# Substitutions in a nanobody designed against ribosomal protein bL21

The target is large ribosomal subunit protein bL21 from Chitinophagaceae: MFAVVTIAGQQFRVAKNDELYVHRLSGNEGDKVEFSDVLMTGTDSTIAVGSTVKAVIKAEIVSHEKGDKVLIFKKKRRKGYQKLNGHRQSLTKIKILDIA

The starting nanobody (VHH), numbered sequentially along the chain, is: QVQLQESGGGLVQAGGSLRLSCAASGHTFSIKYIGWFRQAPGKEREFVGAINWIRGAASYADSVKDRFTISRDNAKNTVYLEMNNLKPEDTAVYYCAAQVRDSYVIDRPDAYDYWGQGTQVTVSS

Predicted structure:
Amino acid sequence: MFAVVTIAGQQFRVAKNDELYVHRLSGNEGDKVEFSDVLMTGTDSTIAVGSTVKAVIKAEIVSHEKGDKVLIFKKKRRKGYQKLNGHRQSLTKIKILDIA
Amino acid sequence: QVQLQESGGGLVQAGGSLRLSCAASGHTFSIKYIGWFRQAPGKEREFVGAINWIRGAASYADSVKDRFTISRDNAKNTVYLEMNNLKPEDTAVYYCAAQVRDSYVIDRPDAYDYWGQGTQVTVSS
């Protein structure tokens, strides 16, 4: 069984036991979290969408981390300007415990 | 501006059952979760379980899983905690709490905004 869920403004396809990085959530490592903005659920043979979706995503916070640096490249050749800026997103690693 | 009132506590013998109610009033449309917590003397409040207000999906602490059931009457602003096979270690003051913010965290007291006054459950051996 899988679900498509909105977590912190982004959509994810998730299944039980998946680990994934989402935008920084409040809370601490080990906290139980739930996400109810479930857009669809599906199996090999069935799909539920919209108002028929009753499931929530049950998960646990594994860690809070910074992502890899994302280099910001400015392309303004007329000014001779090339600058690489480091930027790291604040992320939370979660483990999907159940889709019910 | 949500008010919560627990009821249904009392004395019960080990192995017995009890059903608690949590009546919500005020701005109930803002509720996202109702959680149940308990506090034994000298201990901190402990998560028991929570229910999603709209979806009706419930989650439980491992210590009470398979013995306790949380439900909501769809026509009422009332959540129930059905406790079966009660043990002396279940003795505590039971609180219901409402989460009205987008926290995602459901199992800590500081994720909840409004609290009832509690109802005593005593399980005799």

All structures and binding effects here are computed, and would need confirming by experiment.

## CDR3 beside the target's Asp31

Our model suggests that Asp107 to Asn, in CDR3, greatly enhances recognition of the target. The aspartate hydrogen-bonds to the backbone of target Lys32, but holds its negative charge close to target Asp31. Asparagine keeps that backbone bond and adds a hydrogen bond to Asp31, so the gain probably comes from turning repulsion into attraction with little change of shape. This variant becomes the baseline, the best design so far, on which the next step builds.

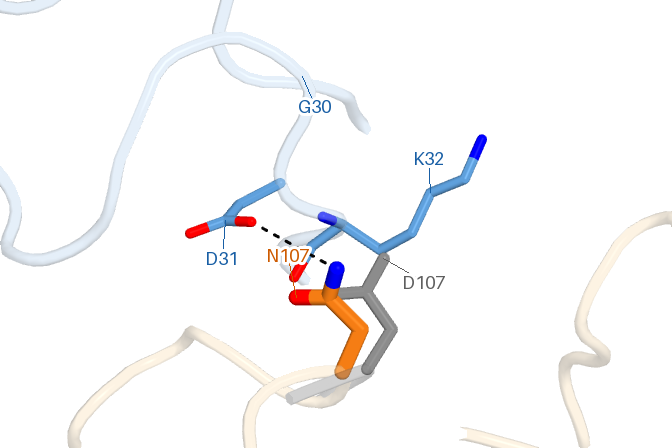
Asp107 to Asn beside target Asp31 and Lys32, with the old side chain gray, the new one orange and target residues blue. Throughout, dashed lines are the polar contacts of just the one model drawn; the text counts only contacts that most of the models share.

Once Val105 is changed to Tyr, the predicted interaction is severely undermined. This CDR3 valine only grazes target Ser26, Gly27 and Asp31 to Val33, yet with tyrosine the model cannot place the nanobody reliably. The ring may be too large for the space, and valine stays.

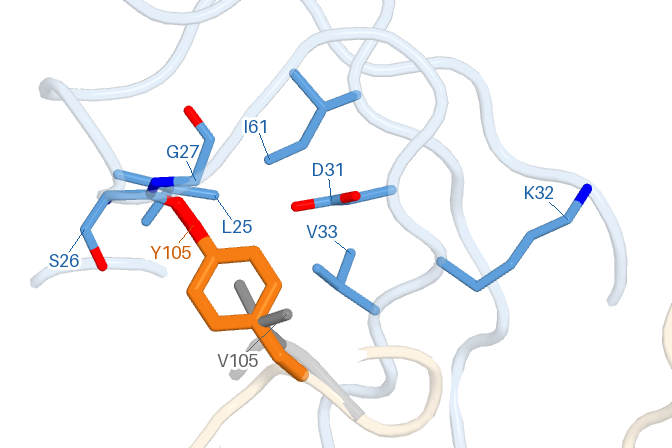
Val105 to Tyr near target Ser26, Gly27 and Val33.

Following Ser59 to Met in CDR2 and Arg108 to Lys in CDR3, the complex shows greatly impaired binding in the model. Ser59 hydrogen-bonds to target Glu34, which methionine cannot replicate, while Arg108 forms a salt bridge with target Asp31, which lysine could in principle keep. With no dependable structure and two simultaneous changes, the cause stays open. Both are dropped.

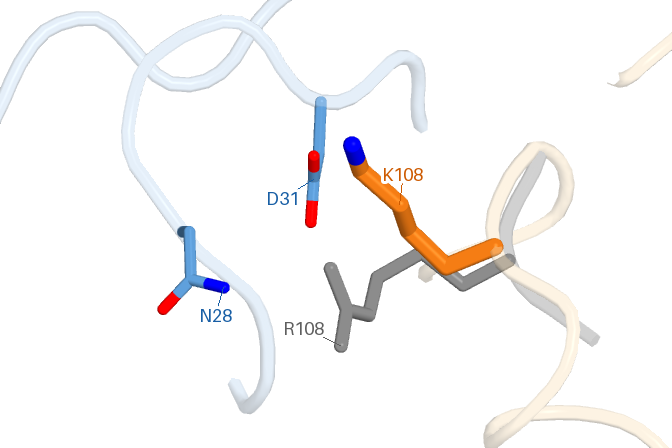
Arg108 to Lys near target Asn28 and Asp31.

## Contacts along the target's strand from Asp31 to Phe35

Introduced into the baseline, Tyr33 to Trp produces a large predicted loss in binding. The CDR1 tyrosine lies against target Glu34 and hydrogen-bonds to it, whereas the tryptophan variant has no well-defined binding mode. Tryptophan is bulkier and carries its hydrogen-bond donor elsewhere, so it probably cannot reproduce that geometry. Tyr33 is retained.

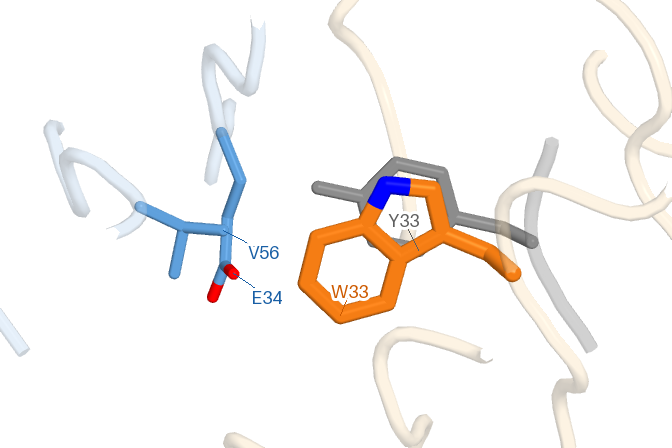
Tyr33 to Trp near target Glu34 and Val56.

Our model suggests that Arg108 to Gln has little effect on recognition. Glutamine still rests against target Asp31, with a hydrogen bond replacing the salt bridge, so a positive charge seems dispensable here. Without a clear gain, the baseline keeps arginine.

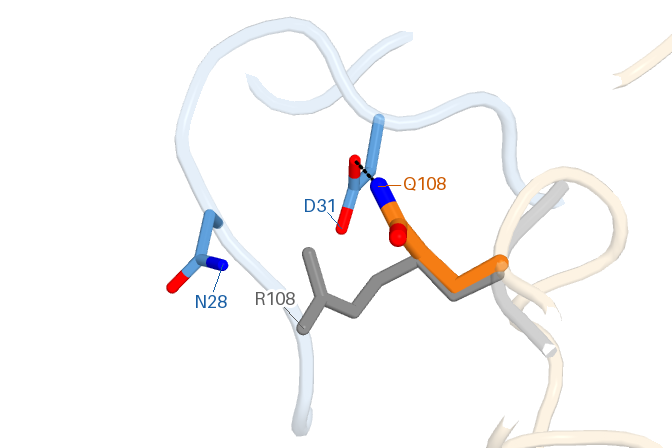
Arg108 to Gln near target Asn28 and Asp31.

Once Val105 becomes Ser, the computed interaction is much weaker. Valine's light contacts around target Gly27 and Val33 give way to an uncertain placement of the whole binder. Since a small polar residue fares badly just as a large aromatic does, crowding cannot be the whole explanation. Valine, which stays, may help shape the loop.

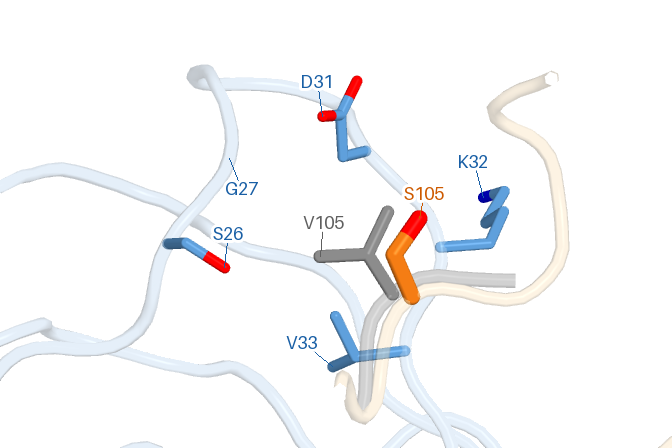
Val105 to Ser near target Ser26, Gly27 and Val33.

Following Val105 to Ile together with Asn107 to Thr, predicted binding falls sharply. Isoleucine only brushes the target, and threonine holds none of asparagine's contacts with target Asp31 and Lys32. The binder's Ile106 loses its backbone pairing with Lys32, and its Tyr104 trades a hydrogen bond to target Ala8 for bonds to target Ser26. CDR3 appears to shift, though this step cannot say which substitution is responsible. Neither is kept.

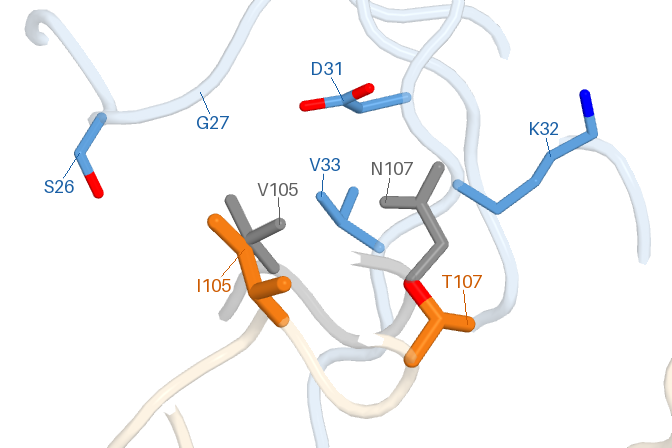
Val105 to Ile and Asn107 to Thr near target Ser26, Asp31 and Lys32.

Introduced together, Ala58 to Met and Asn107 to Lys produce a large loss in modelled binding. Ala58, in CDR2, bonds through its backbone to target Lys58, and Asn107 engages target Asp31 and Lys32. Lysine might look like a partner for Asp31, but it is long and would bring its charge near Lys32. The variant yields no trustworthy structure to test that idea, and it is set aside.

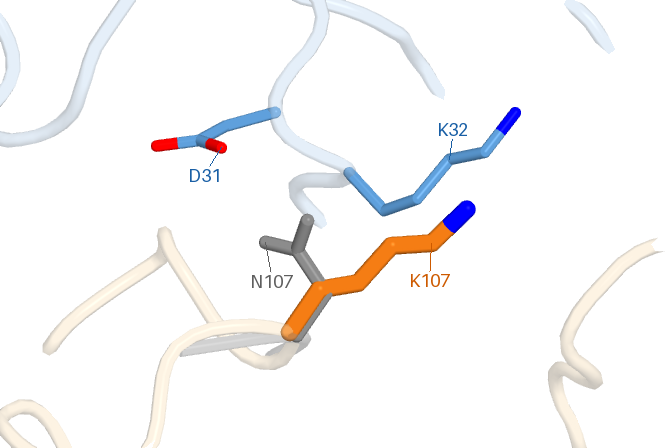
Asn107 to Lys near target Asp31 and Lys32, with the variant overlaid on the earlier design's pose.

## CDR2 against the target's Val56 and Lys58

Our model suggests that Ile54 to Glu with Ala57 to Ser, both in CDR2, enhances recognition. Position 54 makes no lasting contact before or after. Serine keeps alanine's contact with target Val56 and adds a hydrogen bond to target Lys58, while the binder's Arg55 picks up a bond to the backbone of target Ala55. The new hydroxyl is a plausible contributor, although it is not tested alone. Both substitutions enter the baseline.

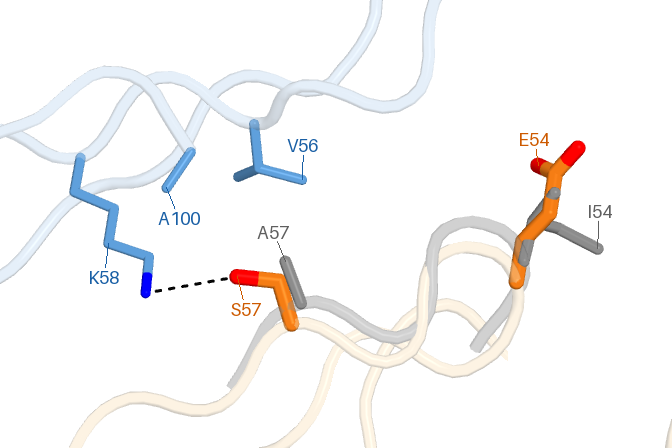
Ala57 to Ser and Ile54 to Glu, with target Val56, Lys58 and Ala100.

Once Ala58 to Tyr and Ser59 to Leu are made, the interaction is predicted to weaken greatly. Tyrosine preserves the backbone bond to target Lys58. Leucine, however, leans on target Lys32 and cannot replace serine's hydrogen bonds to target Glu34 and Lys58, and the binder's Ser57 also lets go of Lys58. Losing polar partners for these charged residues is a likely cost, though the tyrosine may contribute. The pair is discarded.

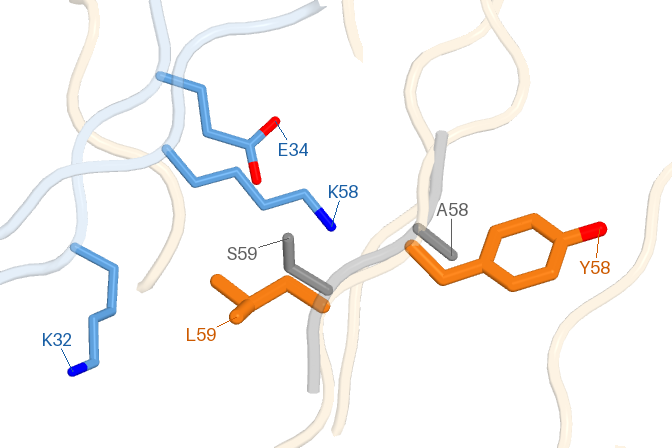
Ser59 to Leu and Ala58 to Tyr near target Lys32, Glu34 and Lys58.

## CDR3 side chains from Tyr104 to Asn107

Following Asn107 to Leu, the modelled complex shows severely impaired binding. Leucine is close to asparagine in size, but its side chain cannot hydrogen-bond to target Asp31 or the Lys32 backbone, and no reliable binding mode emerges. This suggests that filling the space is not enough, and the amide stays.

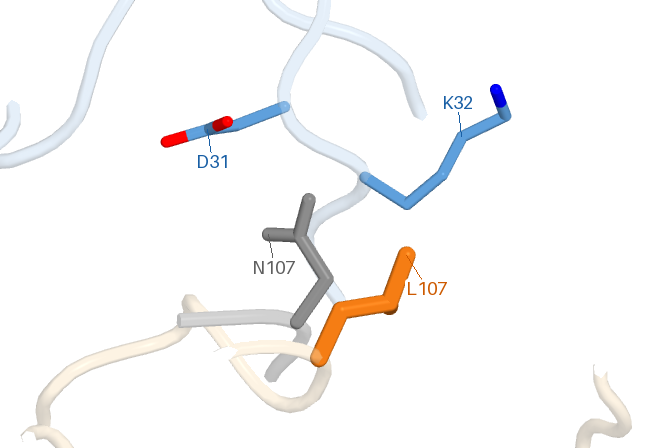
Asn107 to Leu near target Asp31 and Lys32.

Introduced into the baseline, Ile106 to His causes a steep drop in predicted binding. Isoleucine pairs its backbone with that of target Lys32 and lies against both Lys32 and Glu34, while the histidine variant cannot be positioned with confidence. Beta-branched residues favor an extended backbone, so isoleucine may support this strand-like pairing as well as covering the nonpolar stems of those side chains. It is retained.

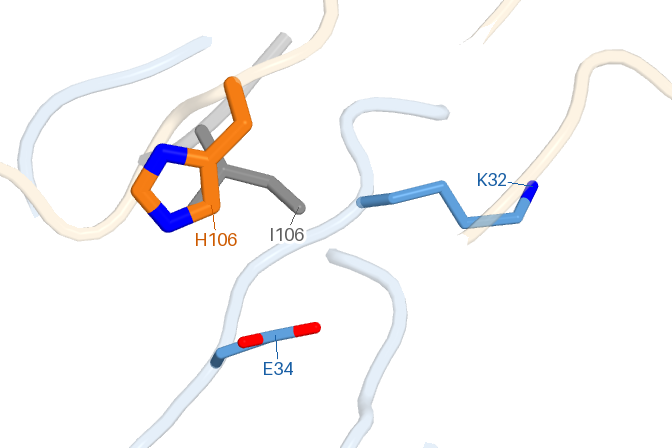
Ile106 to His near target Lys32 and Glu34.

Our model suggests that Tyr104 to Thr hinders recognition. Threonine keeps the backbone pairing with target Glu34 and the contact with target Phe35, but loses the contact with target Leu25 and the hydrogen bond to the target's Ala8 backbone. Tyrosine, which stays, seems to suit this site because its ring covers hydrophobic residues while its hydroxyl reaches a polar partner.

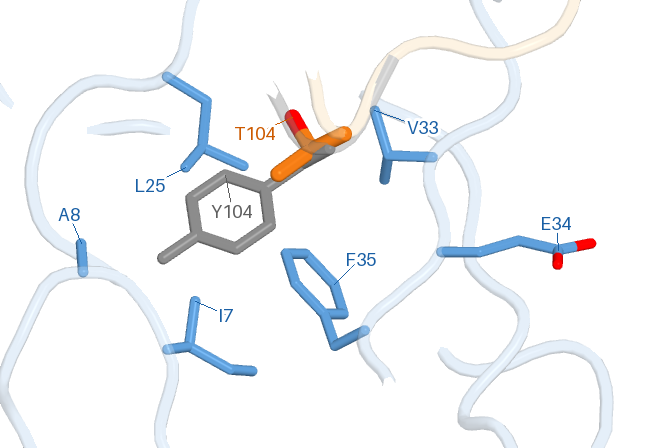
Tyr104 to Thr among target Ala8, Leu25, Glu34 and Phe35.

## CDR2 and CDR3 on either side of the target's Glu34

Once Ser57 is replaced by Met, the computed interaction is weakened. Methionine still touches target Val56 and extends to target Ala100, but gives up the hydrogen bond to target Lys58. The extra nonpolar contact apparently does not make up for losing a small polar side chain, so serine remains.

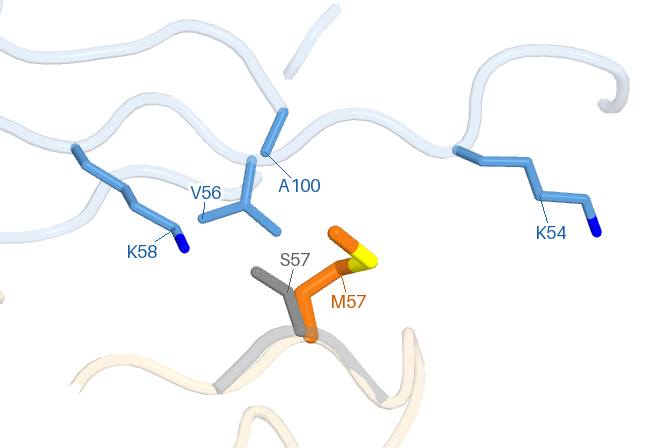
Ser57 to Met near target Val56, Lys58 and Ala100.

Following Ser57 to Gly and Ser103 to Ala, the complex shows much poorer predicted binding. Glycine loses the contacts with target Val56 and Lys58 and may make CDR2 more flexible. Position 103, in CDR3, only skims target Ser26 either way. The contacts point toward the glycine without isolating it, and neither change is kept.

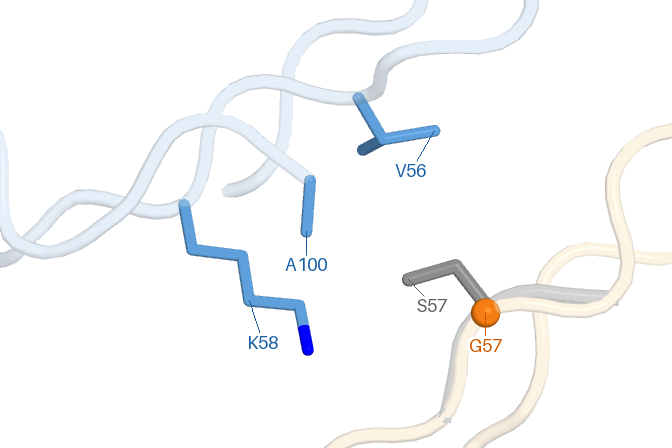
Ser57 to Gly near target Val56, Lys58 and Ala100.

Introduced into the present baseline, the reversion of Asn107 to Asp produces a loss in modelled binding. The bond to the target's Lys32 backbone survives, but like-charge proximity again replaces the hydrogen bond to target Asp31, and the framework residue Phe47 loses touch with Lys32. This supports the reading of the first step, and asparagine stays.

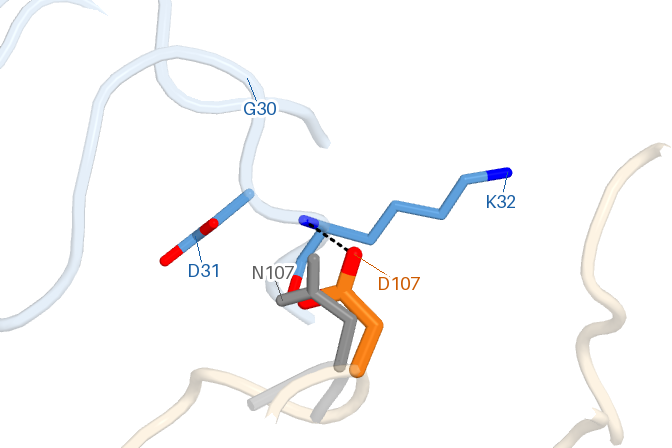
Asn107 to Asp beside target Asp31 and Lys32.

Our model suggests that Ser59 to Asn, combined with Gln99 to Lys, Asp102 to Asn and Ser103 to Thr in CDR3, enhances recognition. Asn59 keeps the hydrogen bond to target Glu34, and the three new CDR3 residues make no steady target contact. Elsewhere, the binder's Asn52 bonds to target Ser36, its Tyr60 backbone bonds to target Lys32, and its Val105 settles against target Asp31. The bonds from positions 57 and 59 to target Lys58 disappear, as does the Arg108 salt bridge.

A more positive CDR3 may suit the acidic Asp31 and Glu34, but no single substitution can take the credit. All four join the baseline.

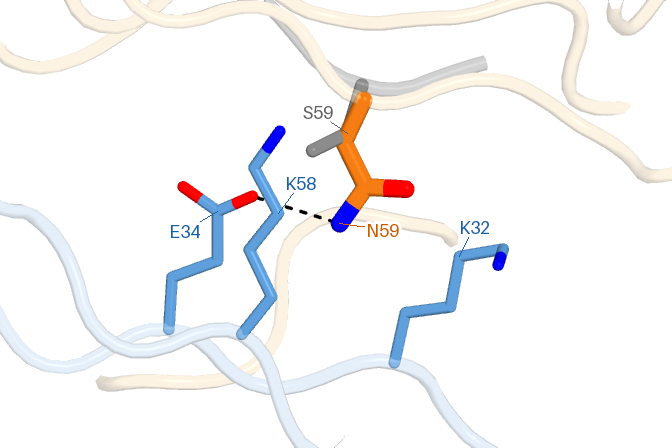
Ser59 to Asn near target Lys32, Glu34 and Lys58.

Once Val105 to Ile is made on its own, the predicted interaction is badly undermined. Isoleucine loses valine's contact with target Asp31, and the binder's Tyr104 again bonds to target Ser26. The Arg108 salt bridge returns, but CDR2 loses its bonds to target Ser36 and the contact between Ser57 and target Val56. A single extra methylene seems enough to reseat the binder, so valine is kept.

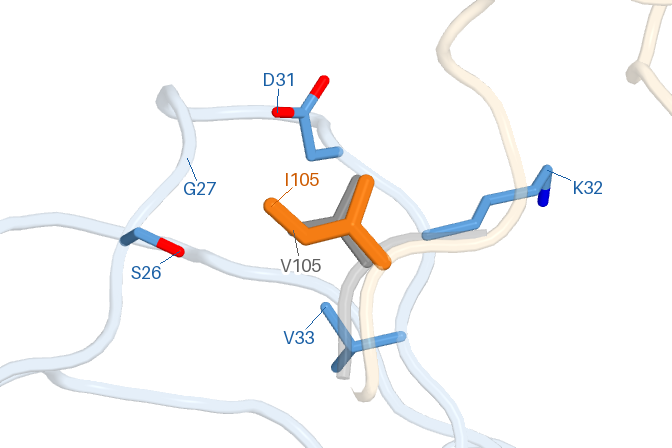
Val105 to Ile near target Ser26, Asp31 and Val33.

Following Tyr33 to Lys and Ala58 to Tyr, the complex shows impaired binding in the model. Lysine replaces tyrosine's hydrogen bond to target Glu34 with a salt bridge, and Tyr58 retains the backbone bond to target Lys58. The binder's Asn52 and Ser57 also bond to Glu34, but its Phe47 and Tyr60 release target Lys32, and its Arg55 comes off target Lys54. The added bonds apparently do not offset these losses, whichever substitution causes them, and the baseline stands.

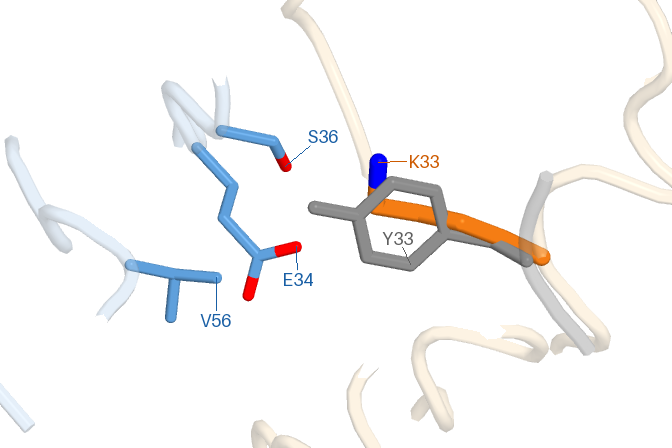
Tyr33 to Lys near target Glu34, Ser36 and Val56.

## The whole interface and what the target favors

The best design overall carries Glu54, Ser57, Asn59, Lys99, Asn102, Thr103 and Asn107. It is predicted to bind far better than the starting nanobody, with a confidently modelled interface.

Its sequence is: QVQLQESGGGLVQAGGSLRLSCAASGHTFSIKYIGWFRQAPGKEREFVGAINWERGSANYADSVKDRFTISRDNAKNTVYLEMNNLKPEDTAVYYCAAKVRNTYVINRPDAYDYWGQGTQVTVSS

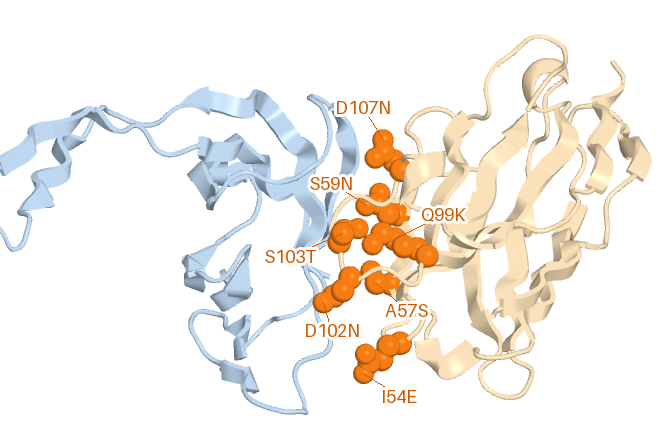
The final complex, with the target pale blue, the binder pale orange and side chains that differ from the start as orange spheres.

The predictions favor a CDR3 that pairs its backbone with target Lys32 and Glu34. They prefer tyrosine at 104 to reach target Leu25, Phe35 and Ala8, valine at 105 despite its sparse contacts, and isoleucine at 106. Position 107 does best with a neutral amide that bonds to both Asp31 and the Lys32 backbone, while 108 accepts arginine or glutamine.

Outside CDR3, they favor Tyr33 and a small polar residue at 59 as hydrogen-bond partners for target Glu34, and serine at 57 against target Val56. Position 58 binds through its backbone, and no variant with a larger residue there improves on alanine. Asn52 and Arg55 hold the region around target Ser36 and Val53 to Val56, though neither is varied.

The model argues against a negative charge beside target Asp31, nonpolar replacements for the hydrogen-bonding side chains, tryptophan at 33, and even conservative changes at 105. An added salt bridge does not by itself predict better binding here, and preserving the fit along the target's strand appears to matter more.